Designing a minibinder against an HPt domain-containing protein from unclassified Bacteroidota

Target sequence: MEEIIKEIEGTRFDKAELLDKVDGDEEVLELLFDSMKSQLPEYLEDITNAAEAFKTGGVPDSVLLDKLRSAAHTIKGSSYNLCFHRMGNIAKAIEFTIKAMMTDIDNTGYRERLVILDRILNDEWKELLVIMK

Starting binder sequence: SASRKSFSKAVKAAFKRKGLRAIRRELGERGEENPEELMEVLEDARAFLSRVAEEREAAGESLEDLSDEEIDALVDRFFEER

Here is the predicted structure of the unmutated complex.
Amino acid sequence: MEEIIKEIEGTRFDKAELLDKVDGDEEVLELLFDSMKSQLPEYLEDITNAAEAFKTGGVPDSVLLDKLRSAAHTIKGSSYNLCFHRMGNIAKAIEFTIKAMMTDIDNTGYRERLVILDRILNDEWKELLVIMK
Amino acid sequence: SASRKSFSKAVKAAFKRKGLRAIRRELGERGEENPEELMEVLEDARAFLSRVAEEREAAGESLEDLSDEEIDALVDRFFEER
């Protein structure tokens, strides 16, 4: 648990950094928020569905893991683009965990790690939805 | 770098306002609402305005006195060239 917390450490949202990227344009900032709120739910659901399956003894396969790696990669990229550094770090940790699962598919420790990270990811997303309101 | 000329804040704001409406409509119609693509379009728009500012300066044209019609034409040109 403490190792995970250190790995994902970061600011929740750096508004000044995002505003600087868009030349102070609040309308552009709102458009980016709308875009992320439209995009992320599908990818978050994919990861949560897998985590729930692993909780009940589901076994990953390479097709599922590649889909999840791609979803985590997308969440990571979108998060960093909007200066959501903690969300990006959580998604990065998920992406690395999935890559580790792809090379060591029988290691249930990675499945357990993904379950923990999925909960943290969804908790962070709830906080970001408040910020993007 | 040599002093690069750019459009005024008012012209840039009007261009962005008009262009953002078009971008939002187009992306929504395609079902392609993602931050990465939106950021790419915004970067392309910045590069486009820089090129047009150089063209206008070379032609002796104003970077601060664009009419609504001229700004509309720039928005149309931007999407045609993408």

Every structure and outcome here came from computational prediction rather than measurement, so real binding may differ.

1. The first candidate combined L20→W in the binder's helix 1 with L38→V in helix 2, and predicted binding was reduced. Neither it nor the starting design could be placed on the target with confidence, so there were no dependable contacts to compare. Tryptophan is much bulkier than leucine, while valine is shorter and less comfortable in a helix, and either change could have been the cost. The starting design remained the parent, meaning the best design to date and the one used for the next mutations.

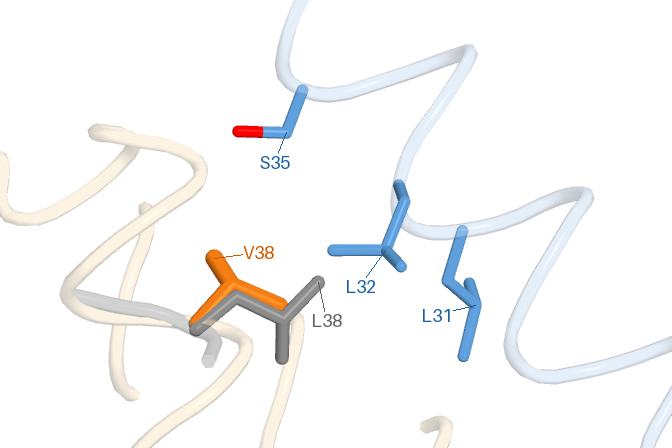
L38→V near target L31, L32 and S35, with the old side chain in gray, the new one in orange and the target's residues in blue. Only one of the repeated predictions is pictured each time, with dashes for its possible hydrogen bonds; the text goes by what most predictions agree on, which may be fewer bonds.

2. L38→M, made on its own, was predicted to weaken binding. Methionine keeps the hydrophobic character of leucine but trades its compact, branched end for a longer, more flexible chain. The binding mode was again uncertain both before and after, so contacts could not explain the result. The parent kept L38.

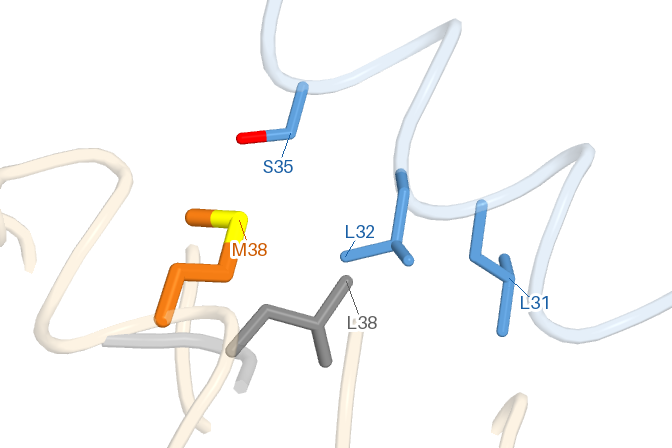
L38→M shown with target L31, L32 and S35.

3. With E33→D, in the loop between the binder's helices 1 and 2, predicted binding was improved. The parent had offered no reliable placement for E33, but this candidate settled into a defined pose in which D33 lay against target S35 and hydrogen-bonded to it. Aspartate carries the same charge as glutamate on a side chain one carbon shorter. Holding the carboxylate closer to the backbone probably suited the small serine hydroxyl, and it may also have steadied the loop. This candidate became the parent.

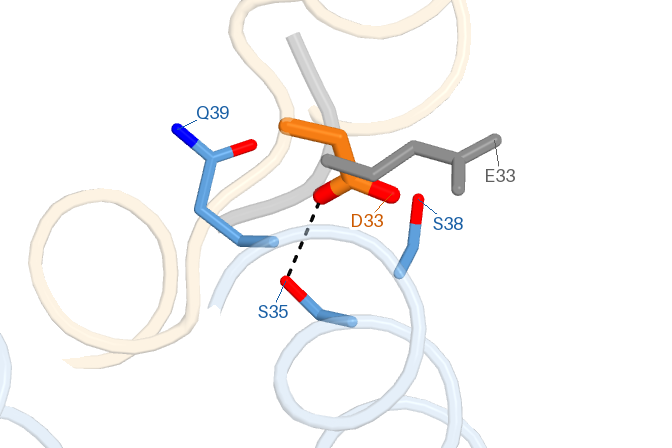
E33→D alongside target S35, S38 and Q39.

4. A13→L, in helix 1, was disfavored by the calculation. In the parent, A13 had only grazed target D25, and with leucine there the binder no longer had a trustworthy pose. A light contact can look like an invitation to add bulk, but the neighbor here was a charged loop residue. Leucine probably crowded it while offering nothing that a carboxylate could pair with. A13 stayed.

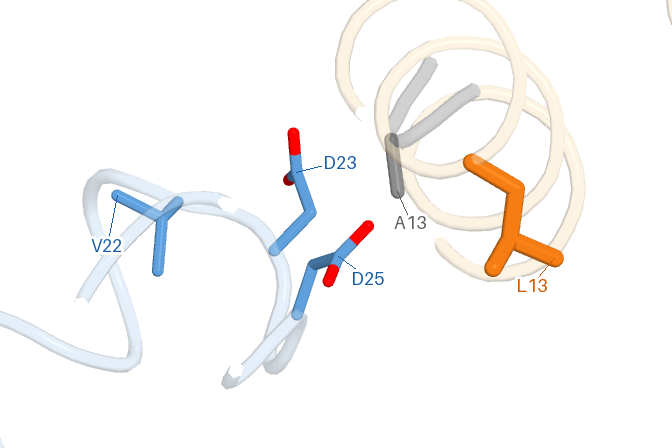
A13→L, with the variant laid onto the earlier design's pose, near target V22, D23 and D25.

5. Predicted binding was weaker after N34→A in the binder's loop. N34 had rested against target Q39 and made a backbone hydrogen bond to target S35, whereas the alanine version could not be positioned reliably. Alanine can still make backbone hydrogen bonds, so the likelier losses were the side-chain contact with the glutamine and the loop shape, since asparagine readily adopts turn conformations that alanine does not. The mutation was dropped.

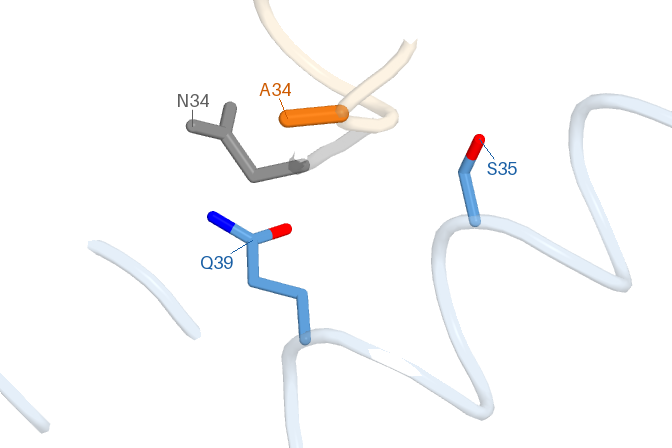
N34→A next to target S35 and Q39.

6. K16→G and L27→A, both in helix 1, were together predicted to diminish binding sharply. Binder K16 had formed a salt bridge with target D23, while binder L27 had no consistent contact with the target. The candidate lacked a well-defined pose. Glycine removed the charge pair and also tends to loosen a helix, which made it the more obvious suspect, although trimming L27 could have disturbed the binder's own packing. Neither mutation was kept.

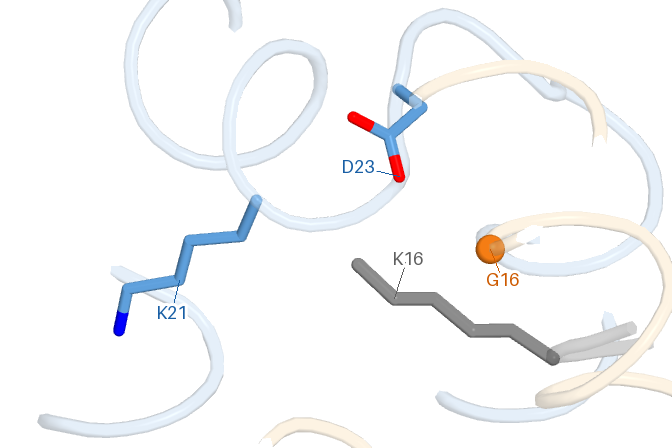
K16→G, with the variant superimposed on the earlier design's pose, beside target K21 and D23.

7. The next candidate paired R21→A in helix 1 with D33→K in the loop, and predicted binding was reduced. Binder R21 had made no lasting contact in the parent, but D33 had supplied the hydrogen bond to target S35. After the mutations, the binder's placement became uncertain. Lysine is long, positive and unable to accept a hydrogen bond through its charged end, so it was plausibly a poor substitute for aspartate, though a cost from losing R21 could not be excluded. The parent was unchanged.

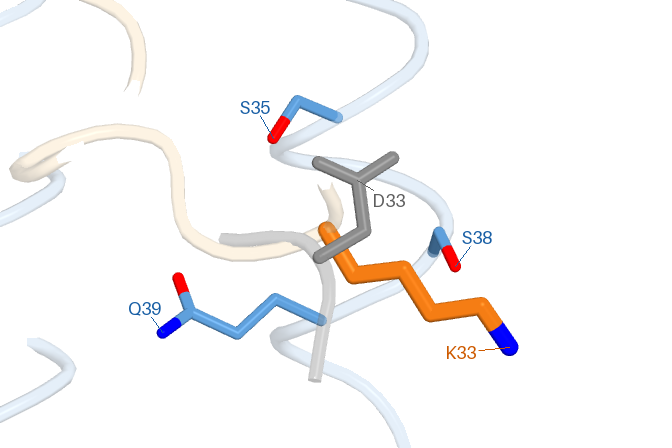
D33→K with target S35, S38 and Q39.

8. For L20→Y and R24→K in helix 1, combined with L38→E in helix 2, predicted binding was much weaker. In the parent, binder L20 had packed against target L31, binder R24 against target D34, and binder L38 against target L32. The candidate had no dependable pose. Both leucine-to-leucine contacts had been altered at once, one by a larger ring with a polar tip and the other by a negative charge that would be costly to bury. Those seemed likelier causes than the conservative R24→K, but the effects were not separated. All three were set aside.

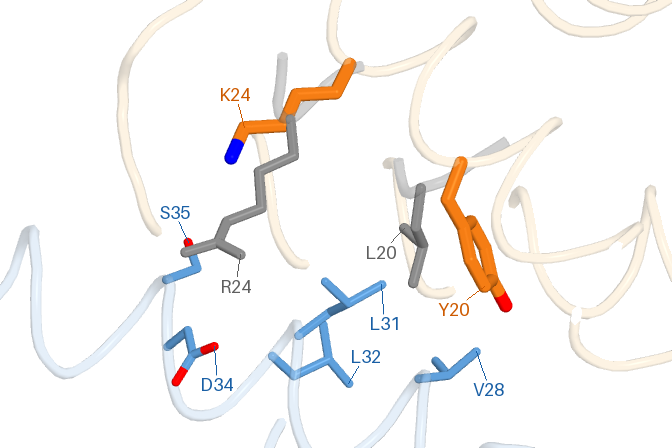
L20→Y and R24→K among target V28, L31, L32, D34 and S35.

9. E32→N in the loop, together with P35→L at the start of helix 2, was predicted to weaken binding. Binder E32 had not engaged the target consistently, whereas P35 had nestled among target S35, M36, S78 and L82. No convincing pose survived the mutations. Leucine reaches farther from the backbone than proline and may have been too long for that recess, although the loop mutation could also have contributed. The parent stood.

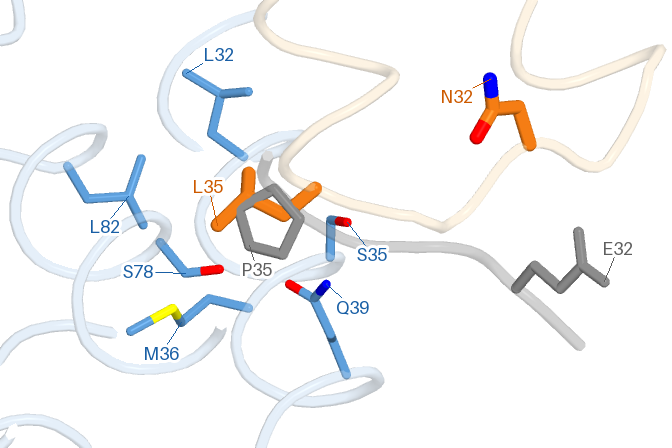
P35→L and E32→N with target L32, S35, M36, Q39, S78 and L82.

10. The calculation disfavored the combination of A10→G in helix 1 with P35→F and R46→K in helix 2. Of the residues replaced, only P35 had been in steady contact with the target, at the site lined by target M36 and L82, and the candidate's binding mode was unresolved. As with leucine, the result fitted the idea that this site had little room for a large side chain. Glycine might also have softened helix 1, so size at binder position 35 remained an inference. None of these mutations was carried forward.

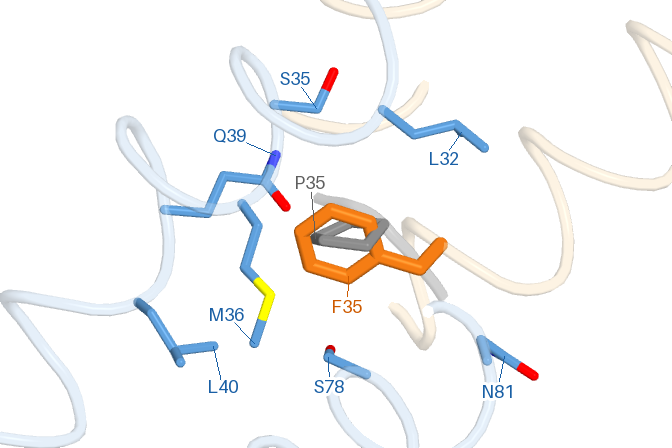
P35→F surrounded by target L32, S35, M36, Q39, L40, S78 and N81.

11. M39→L, in helix 2, left predicted binding essentially unchanged. The methionine had touched target K21 and L32, and the leucine kept the contact with L32 while touching target N81 in place of K21. This position apparently accepted either medium-sized hydrophobic residue, perhaps because both covered the target leucine. With no clear gain, the parent retained M39.

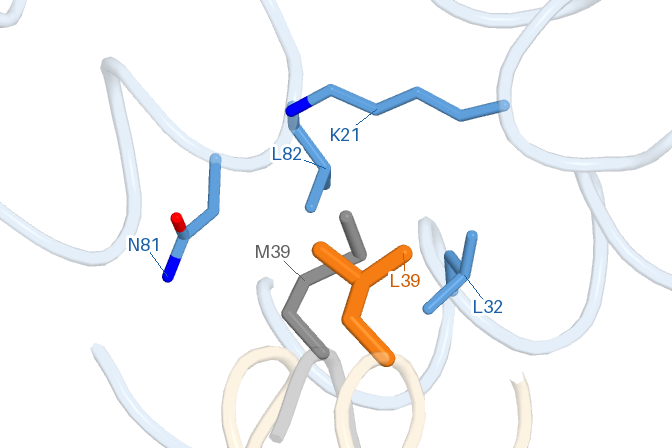
M39→L near target K21, L32, N81 and L82.

12. R17→N, in helix 1, was predicted to diminish binding. The arginine had lain against target E27 and formed a salt bridge with it, and without it the binder could not be placed with any certainty. Asparagine is polar, but it is short and neutral, so it probably supplied neither the reach nor the charge that this acidic part of the target called for. R17 was kept.

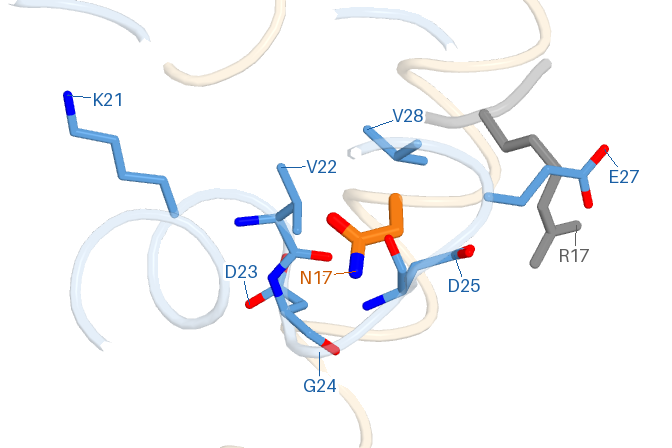
R17→N, with the variant laid over the earlier design's pose, facing target K21, V22, D23, G24, D25, E27 and V28.

13. With K12→R and R24→K, both in helix 1, predicted binding was greatly improved. K12 had made no persistent contact, but R12 packed against target D23 and formed a salt bridge with it. R24 had simply leaned on target D34, whereas K24 formed a salt bridge with D34, hydrogen-bonded to target S35 and lay along target L31. Elsewhere, binder K9 reached target D23, and binder K16 gained a hydrogen bond to the backbone of target K21. On the debit side, binder N34 lost its backbone hydrogen bond to target S35, and binder D33 came close to the like-charged target D34. Neither mutation altered the net charge, so the gain probably came from geometry, with arginine's broad tip suiting one site and lysine's slimmer end the other. Their separate shares were unknown, but R24→K now looked an unlikely culprit in candidate 8. This became the new parent.

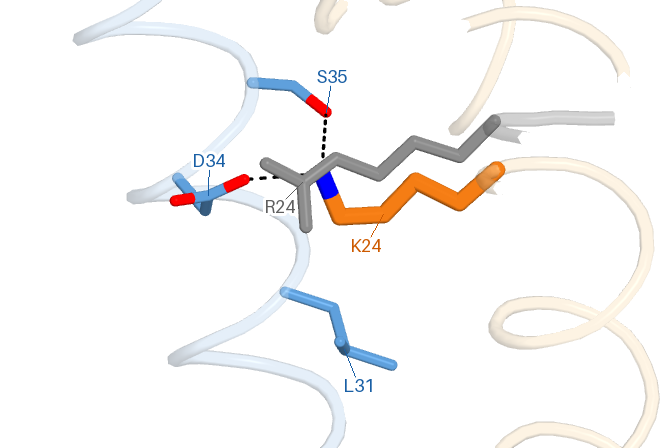
R24→K beside target L31, D34 and S35.

14. Predicted binding was weaker with K16→L in helix 1. The lysine's salt bridge to target D23 and its hydrogen bond to the backbone of target K21 gave way to a faint contact between leucine and target V28. Binder K9 also lost touch with target D23, and binder R17 with target V28. There was some compensation, as binder L20 met target V28 and binder R46 took up the interactions with target D23 and the K21 backbone, but it was not enough. Since leucine forms helices well, this result suggested that the positive side chain itself mattered at position 16, consistent with the earlier glycine candidate. The parent kept K16.

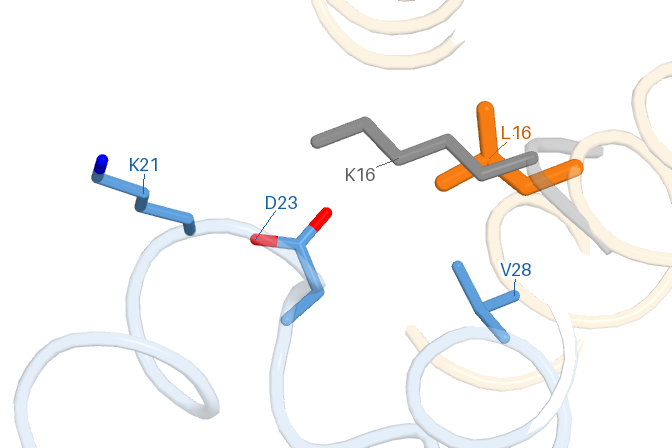
K16→L with target K21, D23 and V28.

15. K9→N and R12→H, in helix 1, were predicted to weaken binding severely. Both original residues had packed against target D23, with R12 also forming a salt bridge, and neither replacement held a stable contact. The binder shifted on the target. Binder K16 lost its bonds to target D23 and the K21 backbone, and binder R17 lost a salt bridge to target D25. New contacts from binder K24 to target S35, and from binder E36 to target G77 and N81, did not make up for this. Asparagine and histidine are shorter and largely uncharged at neutral pH, so together they probably released the binder's hold on the acidic loop. Both were discarded.

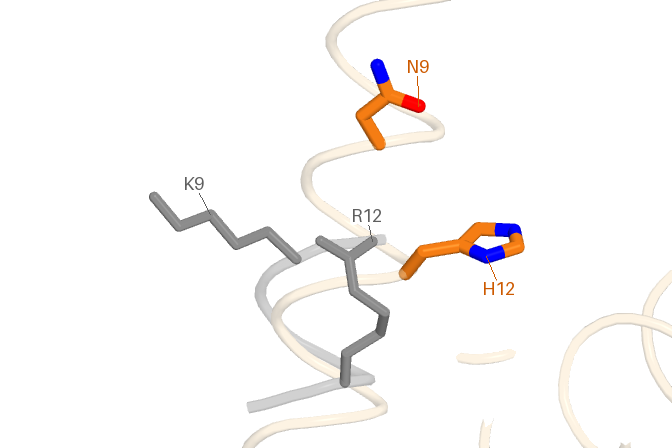
R12→H and K9→N, with the old binder laid onto the new pose and no target residue close enough to be drawn.

16. A22→L in helix 1, P35→V in helix 2 and F79→L in helix 3 were together predicted to boost binding. Binder positions 22 and 79 had no regular contact with the target before or after. V35 kept proline's packing against target S35, M36, S78 and L82, and exchanged packing on target Q39 for a backbone hydrogen bond to it. Meanwhile, binder K16 lost its hydrogen bond to the backbone of target K21. Valine is close to proline in size but has a free backbone NH, which could explain why it fared differently from leucine and phenylalanine. The other two mutations might have helped through the binder's own fold, so valine could not take sole credit. All three were kept.

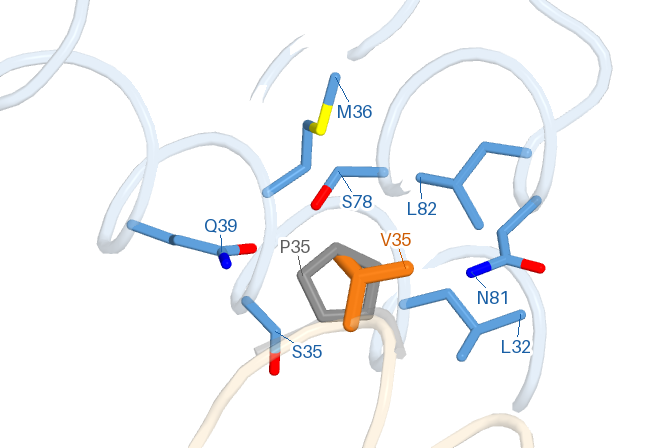
P35→V among target L32, S35, M36, Q39, S78, N81 and L82.

Candidate 16 was the best design overall. It carried K12→R, A22→L, R24→K, E33→D, P35→V and F79→L, and it had a confidently modelled interface and much stronger predicted binding than the starting design.

Final binder sequence: SASRKSFSKAVRAAFKRKGLRLIKRELGERGEDNVEELMEVLEDARAFLSRVAEEREAAGESLEDLSDEEIDALVDRFLEER

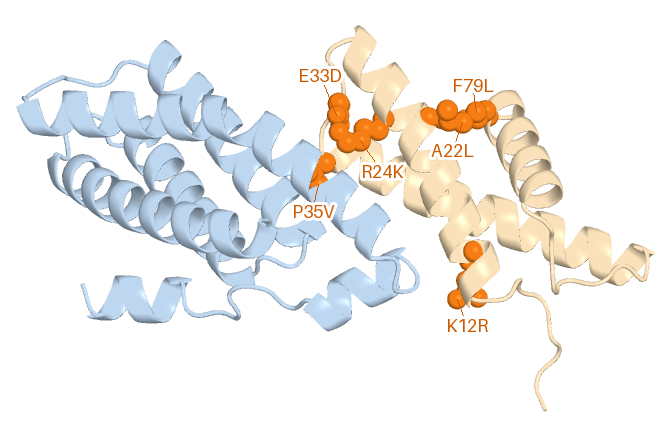
The whole final complex, with the target in pale blue, the binder in pale orange and the side chains that differ from the start as orange spheres.

For this target, the predictions favored long, positive side chains along binder helix 1, facing the acidic residues. In the final model, binder K9, R12 and K16 gathered around target D23, R17 paired with target D25 and E27, R21 with target E27, and K24 with target D34. Candidates that removed these charges were disfavored, as was enlarging the small A13 beside target D25 to leucine.

Next to that charged patch, the predictions favored medium-sized hydrophobic residues. Binder L20 covered target L31, L38 and M39 met target L32, and the unmutated L42 lay against target V28 and L32. Leucine served about as well as methionine at position 39, but no candidate that replaced L20 or L38 was favored, whether with an aromatic ring, a charge or another aliphatic side chain.

Around the binder's loop, the predictions favored compact residues: aspartate at 33 to hydrogen-bond with target S35, asparagine at 34 against target Q39, and valine at 35 in the recess formed by target S35, M36, S78 and L82. Long side chains at 33, alanine at 34 and bulky ones at 35 looked best avoided, with the caveat that position 35 was only ever changed alongside other mutations.